Substitutions in a nanobody against a CENP-V/GFA domain protein

An arginine, long and positively charged, sat on a strand of the target site, with threonines and glycine-containing loops nearby. The target was a CENP-V/GFA domain-containing protein from a Rhodospirillaceae bacterium, and the binder was a 116-residue nanobody. All structures and binding effects described here were computed, not measured.

Target sequence: MTMPVPYSGGCQCGAVRYTLSMDPERLYTCHCTECQTQSGSAFGMTMLVRENSLNVTGKLKEFIRTSDKGNSVKAYFCPECGVRIYGRPGYVKGVLSLKPGTLDDTSWLDPKIALWIKSSQHWFDLPRYTETLQEQ

Starting binder: QVQLQESGGGLVQAGGSLRLSCVASGRTLSPSFDVWFRQAPGKERKFVAAINNDVIDYAESVKGRFTISRDNAKNTVHLQMNSLKPEDTAVYYCHSYFRSERTHYWGKGTQVTVSS

Co-folded model of the target and the binder:
């Protein structure tokens, strides 16, 4: 199911809002332990979007970490309520990794790809149509 | 129930100015997230400008020419458009998101036509 642009979303407290003027490039879950930590959940969900399609209104704070492959990975979150809005992956330019749980309408989300399933929590079953990768 | 109505569109020569207004009616509203979009014929709706509390954002193509503002006493959002160019020709829509209701409202749009 496709939803018409523009999409919109934001943090929990309303201090940060955004619009997304293009359909996402990719939508996936990542079951690595880092994504479990950053999401505080069984896995993280990511929506790759063109940087020039995302317009953010509100102040964001930056957190920087180094990935296992040595890349600088930046995360941007609302400093008032802590909600993570997007990240800037260090391995590709021109895209942002938007946290799709921050969309106002999440009813259309249906990720077809699951990364790092070697670390997935054992109780969780993916839909059988999901493309899985063990260590990516 | 909130209704949004745009006004202030029309035909203007390149280099001219227009001031759009978007009036919210139906009840007095707290400050919201307000966005102007525009849609040229055959194109997708494009972000123009947004205001969220005191933070303002503009599309690169309109920076320095357009100014968004809000008059909370009148429940009105304005878009002052200066130095208009033919490529600014579009239907302009106002959009408001009210966090307390988690509800989006759209205006019906106002036509802006910039002739060369």
């Amino acid at each position: 199911m496709t939803m018409p642009v523009p999409y919109s979303g934001g943090c929990q407290c309303g201090a940060v809002r955004y619009t997304l003027s293009m359909d996402p490039e990719r939508l996936y879950t990542c079951h690595c332990t880092e994504c479990q930590t950053q999401s505080g959940s069984a896995f993280g969900m990511t929506m790759l979007v063109r940087e020039n399609s995302l317009n953010v209104t509100g102040k964001l704070k930056e957190f920087i970490r180094t990935s296992d492959k040595g890349n600088s990975v930046k995360a941007y979150f609302c400093p008032e309520c802590g909600v993570r809005i997007y990240g800037r992956p260090g391995y590709v330019k021109g895209v942002l990794s938007l946290k799709p749980g921050t969309l106002d309408d999440t009813s259309w989300l249906d990720p077809k790809i699951a990364l790092w399933i070697k670390s997935s929590q054992h109780w969780f079953d993916l839909p059988r149509y999901t493309e899985t990768l063990q260590e990516q | 129930q909130v209704q949004l109505q745009e006004s202030g569109g029309g035909l203007v020569q390149a280099g001219g100015s227009l001031r759009l207004s978007c009036v919210a009616s139906g009840r007095t509203l707290s400050p919201s997230f307000d966005v102007w979009f525009r849609q040229a014929p055959g194109k997708e709706r494009k972000f123009v400008a947004a205001i969220n509390n005191d933070v303002i954002d503009y599309a690169e193509s309109v920076k320095g020419r357009f100014t968004i503002s809000r008059d909370n006493a009148k429940n009105t959002v304005h878009l002052q458009m200066n130095s208009l160019k033919p490529e600014d020709t579009a239907v302009y829509y106002c959009h408001s998101y009210f966090r307390s209701e988690r509800t989006h409202y759209w205006g019906k749009g106002t036509q802006v036509t910039v002739s060369s």

Numbering runs sequentially along each chain, without an antibody scheme, making that arginine target R17. The binder faced the site with its variable loops, CDR1 to CDR3, and part of its framework. A script chose the substitutions and applied them to the incumbent, the best design so far.

1. F33I+Y97P replaced two binder aromatics: F33 in CDR1, which lay against target R17, T19 and T57, and Y97 in CDR3, which met target R17 and D104. Modeling suggested a large loss of affinity. The variant had no reliable pose, so its contacts were unknown. Lost ring packing or proline's backbone constraint could have been responsible.

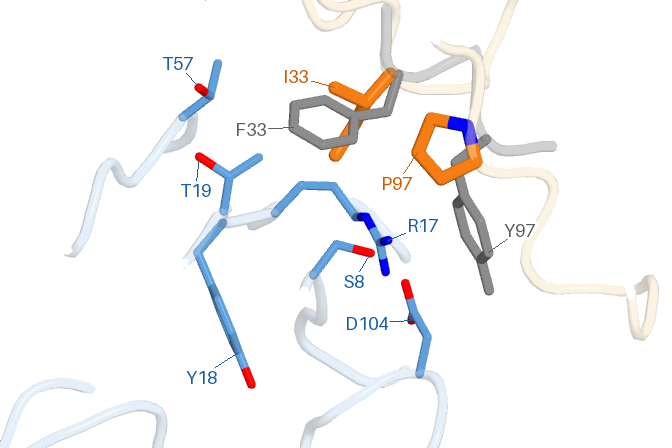
F33I+Y97P overlaid on the earlier pose, with old side chains gray, new ones orange, and target residues including R17, T19 and D104 blue. The close-ups each come from a single predicted structure, whose polar contacts are dashed; the text goes by what most predictions agree on, which may be fewer bonds.

2. D57Y enlarged a CDR2 residue that rested on target T57. Predicted binding moved sharply downward from the incumbent. No dependable placement emerged, but tyrosine may have been too bulky to fit beside that strand.

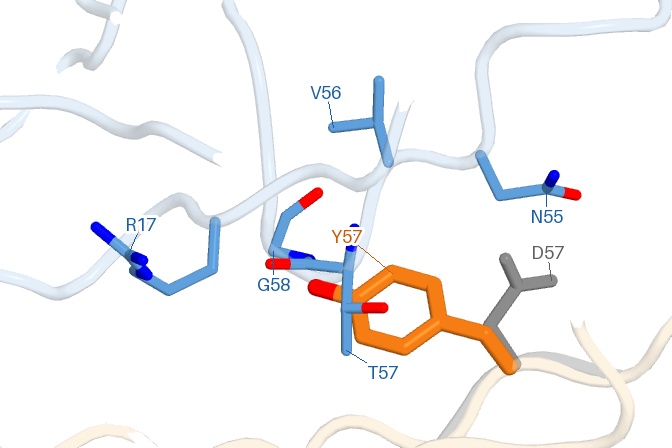
D57Y overlaid on the earlier pose, near target N55, V56 and T57.

3. N52H altered a CDR2 asparagine that hydrogen-bonded to the backbone of target G14, A15 and T57 and leaned on R17 and T57. The calculation suggested far poorer binding, with an uncertain pose. Hydrogen bonds to backbone demand close geometric agreement, which a histidine ring probably could not supply.

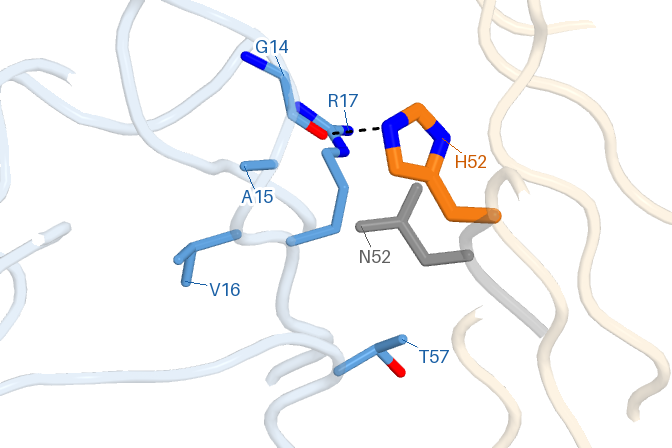
N52H beside target G14, A15 and T57.

4. N52D gave the same backbone-binding position an acid of nearly identical shape. In the model, this left the binder much less sticky and without a trustworthy pose. Aspartate lacks the amide's hydrogen-bond donor and adds a charge, so shape alone was apparently insufficient.

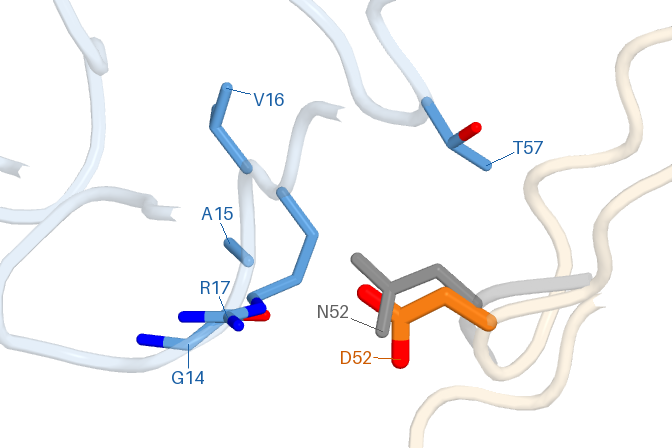
N52D overlaid on the earlier pose, near target G14, A15 and T57.

5. N52T put a short, branched alcohol where asparagine had reached target G14 and A15. On this prediction, binding became far weaker. The contacts were unresolved; threonine can donate a hydrogen bond, but perhaps lacked the reach.

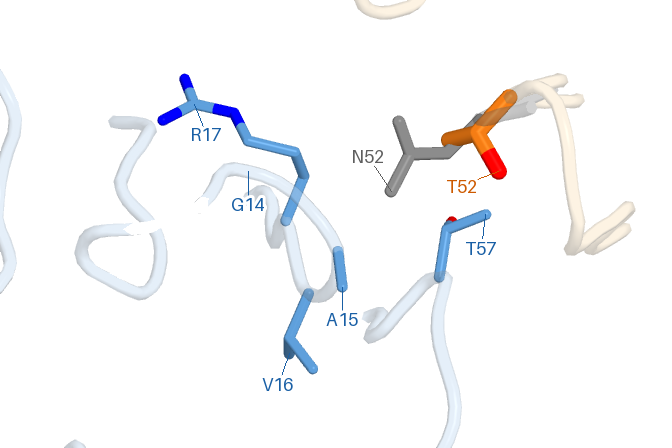
N52T overlaid on the earlier pose, near target G14 and A15.

6. Y97L exchanged the binder ring lying against target R17 and D104 for an aliphatic side chain. Computationally, the variant compared very unfavorably with the incumbent and could not be placed reliably. Aromatic faces pair well with arginine's flat, charged end, an interaction leucine presumably could not replace.

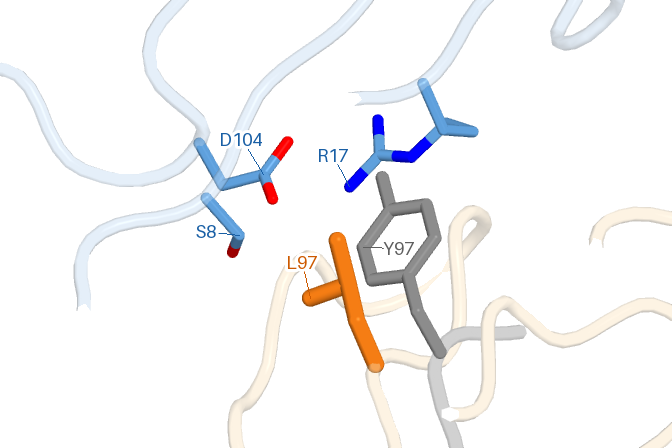
Y97L beside target S8, R17 and D104.

7. F33E introduced an acid where the binder's phenylalanine had covered target R17, T19 and T57. Modeling suggested that much affinity was lost, and the pose was uncertain. Any attraction to the arginine seemingly failed to repay the lost packing.

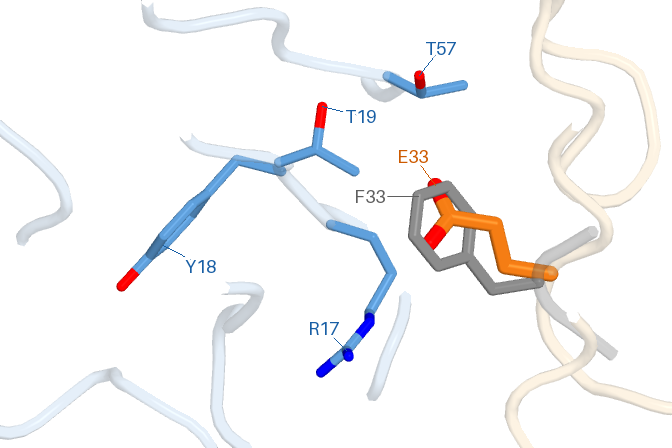
F33E overlaid on the earlier pose, near target R17, T19 and T57.

8. H104R changed the CDR3 histidine that touched and hydrogen-bonded to target D104, which happens to share its number. Per the model, binding moved downward. No credible pose supported a new salt bridge. Arginine may have been too long, or been repelled by target R17.

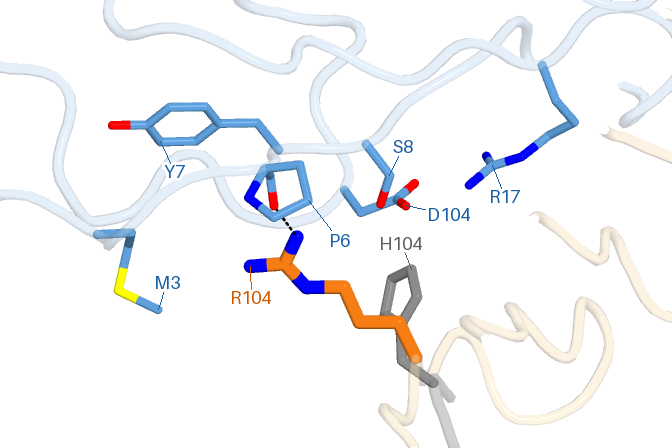
H104R beside target S8, R17 and D104.

9. F33K+V55G replaced the binder ring over target R17, T19 and T57, along with a CDR2 valine touching target T57 and G58. The calculation indicated far poorer binding and left the contacts undetermined. Lysine could repel the arginine and glycine could loosen the loop, but their effects were inseparable.

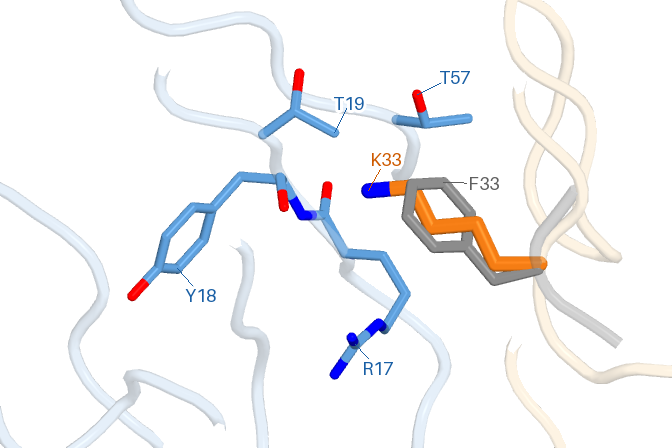
F33K overlaid on the earlier pose, near target R17 and T19.

10. F33L+V55S kept a hydrophobic residue opposite target R17 and T19 while making the valine beside target G58 small and polar. The modeled binder became much less sticky, with no settled placement. Leucine may have been a poor stand-in for a flat ring, although serine could also have contributed.

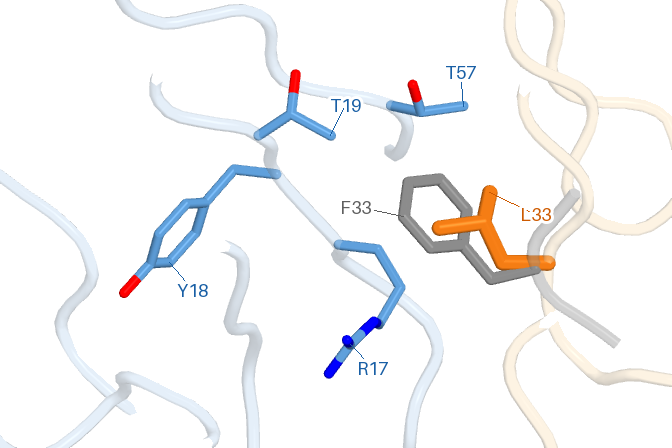
F33L overlaid on the earlier pose, near target R17 and T19.

11. Y97N placed a small amide where tyrosine had met target R17 and D104. The prediction was weaker binding. The pose was unreliable, so contacts could not explain why the loss was milder than with leucine. The missing ring remained a plausible cost in both.

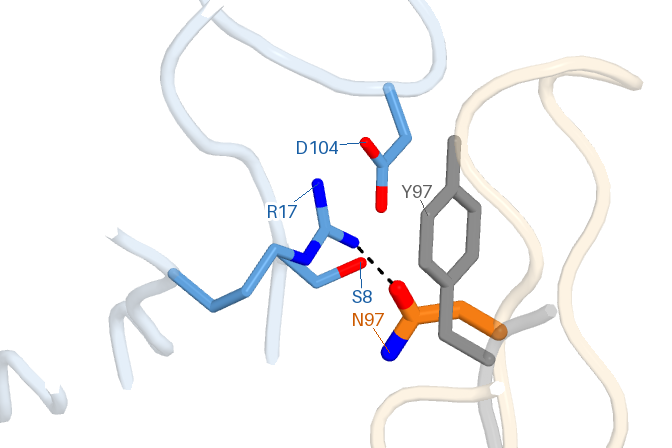
Y97N beside target S8, R17 and D104.

12. I56L+Y97D changed a CDR2 residue that only grazed target T57, together with the tyrosine against target R17 and D104. Computed binding compared very unfavorably with the incumbent, and no clear pose emerged. Earlier variants made tyrosine loss the likelier cause, though this pair did not isolate it.

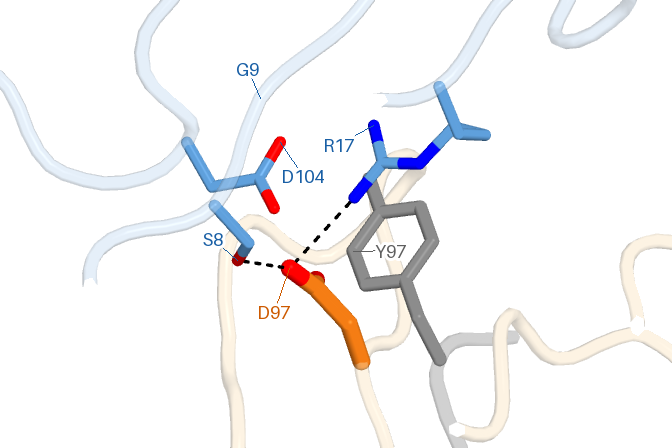
Y97D beside target S8, R17 and D104.

13. V55D put an acid in place of the CDR2 valine resting on target T57 and G58. Modeling suggested a gain in affinity, and this variant became the incumbent. Binder D55 kept the G58 contact, left T57 and formed a salt bridge with target K59. Meanwhile, binder N52 lost its packing against target R17 and its hydrogen bond to the T57 backbone. The new charge pair plausibly outweighed those losses.

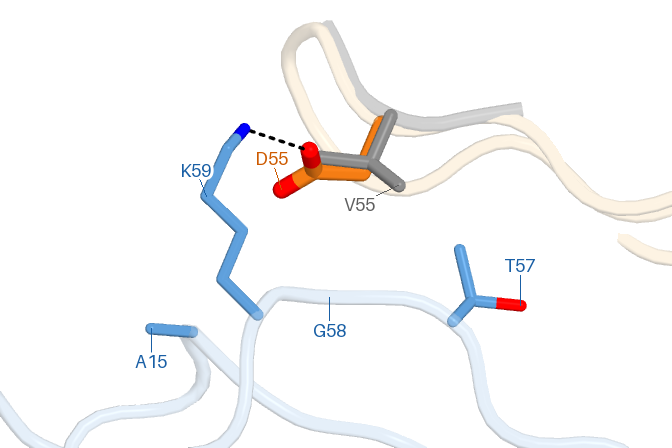
V55D beside target T57, G58 and K59.

14. F33Q, made with D55 carried forward, replaced a ring that now contacted target R17 and T19. Predicted binding fell far below the incumbent's. The new contacts were uncertain, but a flexible amide probably could not reproduce the ring's broad packing surface.

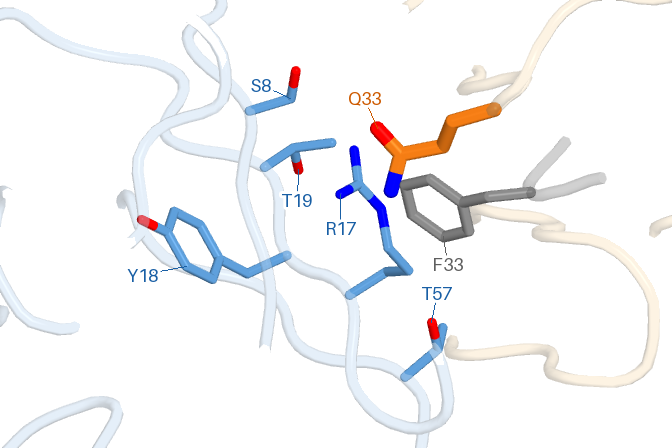
F33Q beside target R17, T19 and T57.

15. Y97Q offered a longer amide than asparagine in place of the ring against target R17 and D104. The calculation pointed to far poorer binding, without a dependable pose. Polarity and added reach apparently did not make up for the ring.

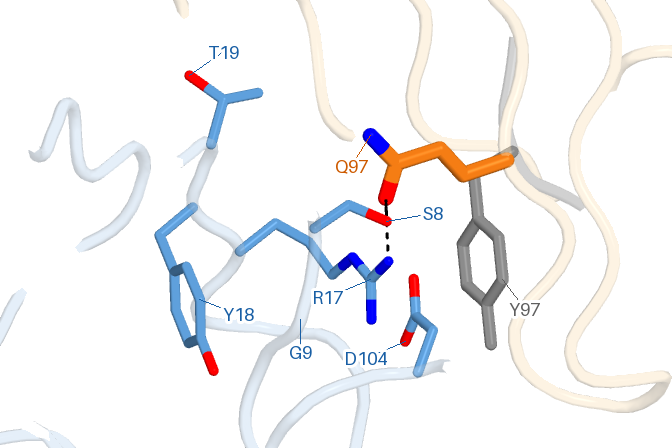
Y97Q beside target R17, T19 and D104.

16. F33E, this time alongside binder D55, again exchanged the ring on target R17 and T19 for an acid. In the model, the binder became far less sticky and its placement doubtful. The apparent need for ring packing had survived the change in CDR2.

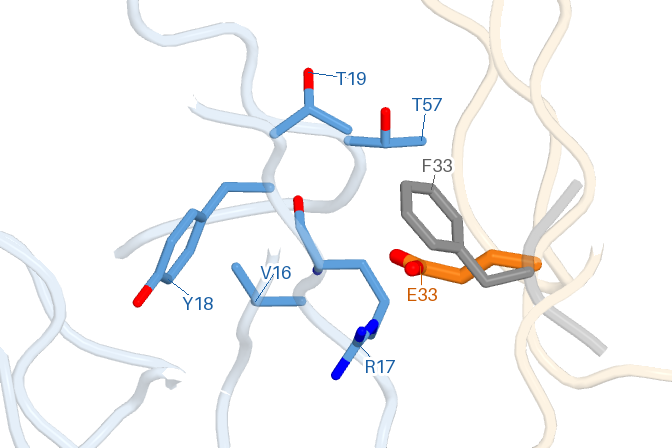
F33E overlaid on the earlier pose, near target R17, T19 and T57.

17. A50S added a hydroxyl to a CDR2 alanine that just brushed target T57. On this prediction, binding became far weaker, with no reliable pose. So light a contact did not explain the loss; the hydroxyl may have lacked a partner in a confined space.

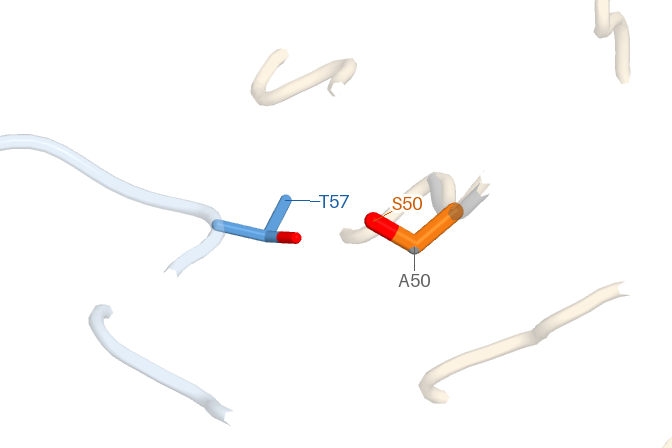
A50S overlaid on the earlier pose, near target T57.

18. D57N+H104N changed the CDR2 aspartate that now skimmed target N55, V56 and T57, and the CDR3 histidine that touched and hydrogen-bonded to target D104. Computationally, the variant bound far more favorably than the incumbent and replaced it. Binder N57 hydrogen-bonded to the backbone of target V56 and settled against T57, while binder N104 hydrogen-bonded to target S8 and D104. Compact amides, able both to donate and to accept hydrogen bonds, probably suited these polar spots. Neither substitution was tested alone, so the credit belonged to the pair.

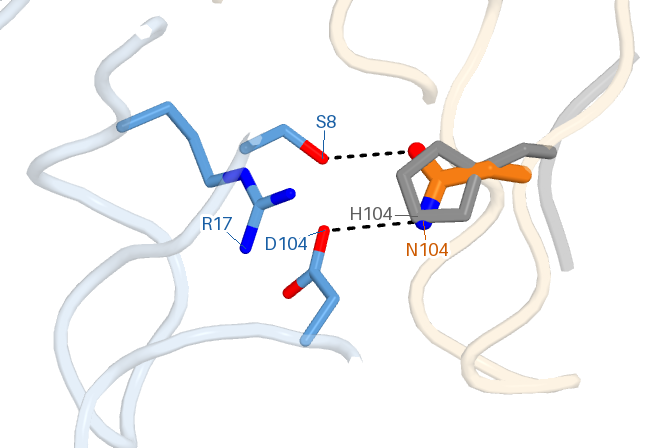
H104N beside target S8, R17 and D104.

The best design overall carried V55D+D57N+H104N. It was predicted to bind far better than the starting binder, with moderate confidence in the modeled interface.

Final binder: QVQLQESGGGLVQAGGSLRLSCVASGRTLSPSFDVWFRQAPGKERKFVAAINNDDINYAESVKGRFTISRDNAKNTVHLQMNSLKPEDTAVYYCHSYFRSERTNYWGKGTQVTVSS

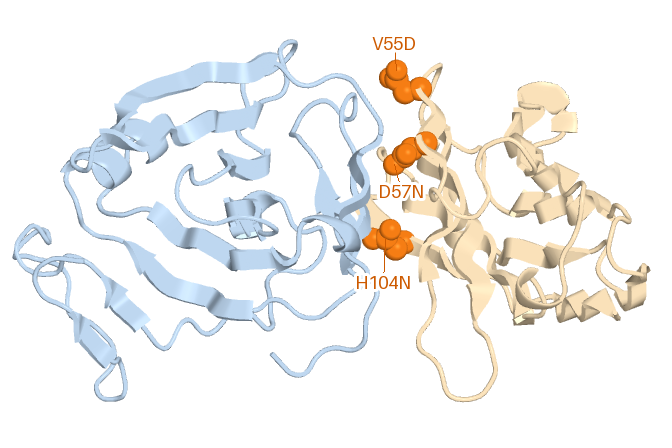
The final complex, with the target pale blue, the binder pale orange, and the side chains from V55D+D57N+H104N as orange spheres.

The predictions favored aromatic rings at binder positions 33 and 97, both against target R17, and asparagine at 52 for the backbone of target G14 and A15. They also favored asparagines at binder 57 and 104, taken together, and aspartate at 55 beside target G58. That aspartate's salt bridge to target K59 was absent from the final model, so it remained a tentative explanation.

Other contacts went untested. Binder R99 hydrogen-bonded to the backbone of target Q12 and C13, while binder V35, F37, R45, F47 and W106 between them covered target P6, T19 and N55.

The predictions disfavored trading either ring for the aliphatic, polar or charged residues tried, even acids that might seem to complement the target's arginine. They also argued against replacing binder N52, and against tyrosine at 57, arginine at 104 and serine at 50. Overall, they favored a binder that kept its rings on the arginine and placed compact polar side chains around them.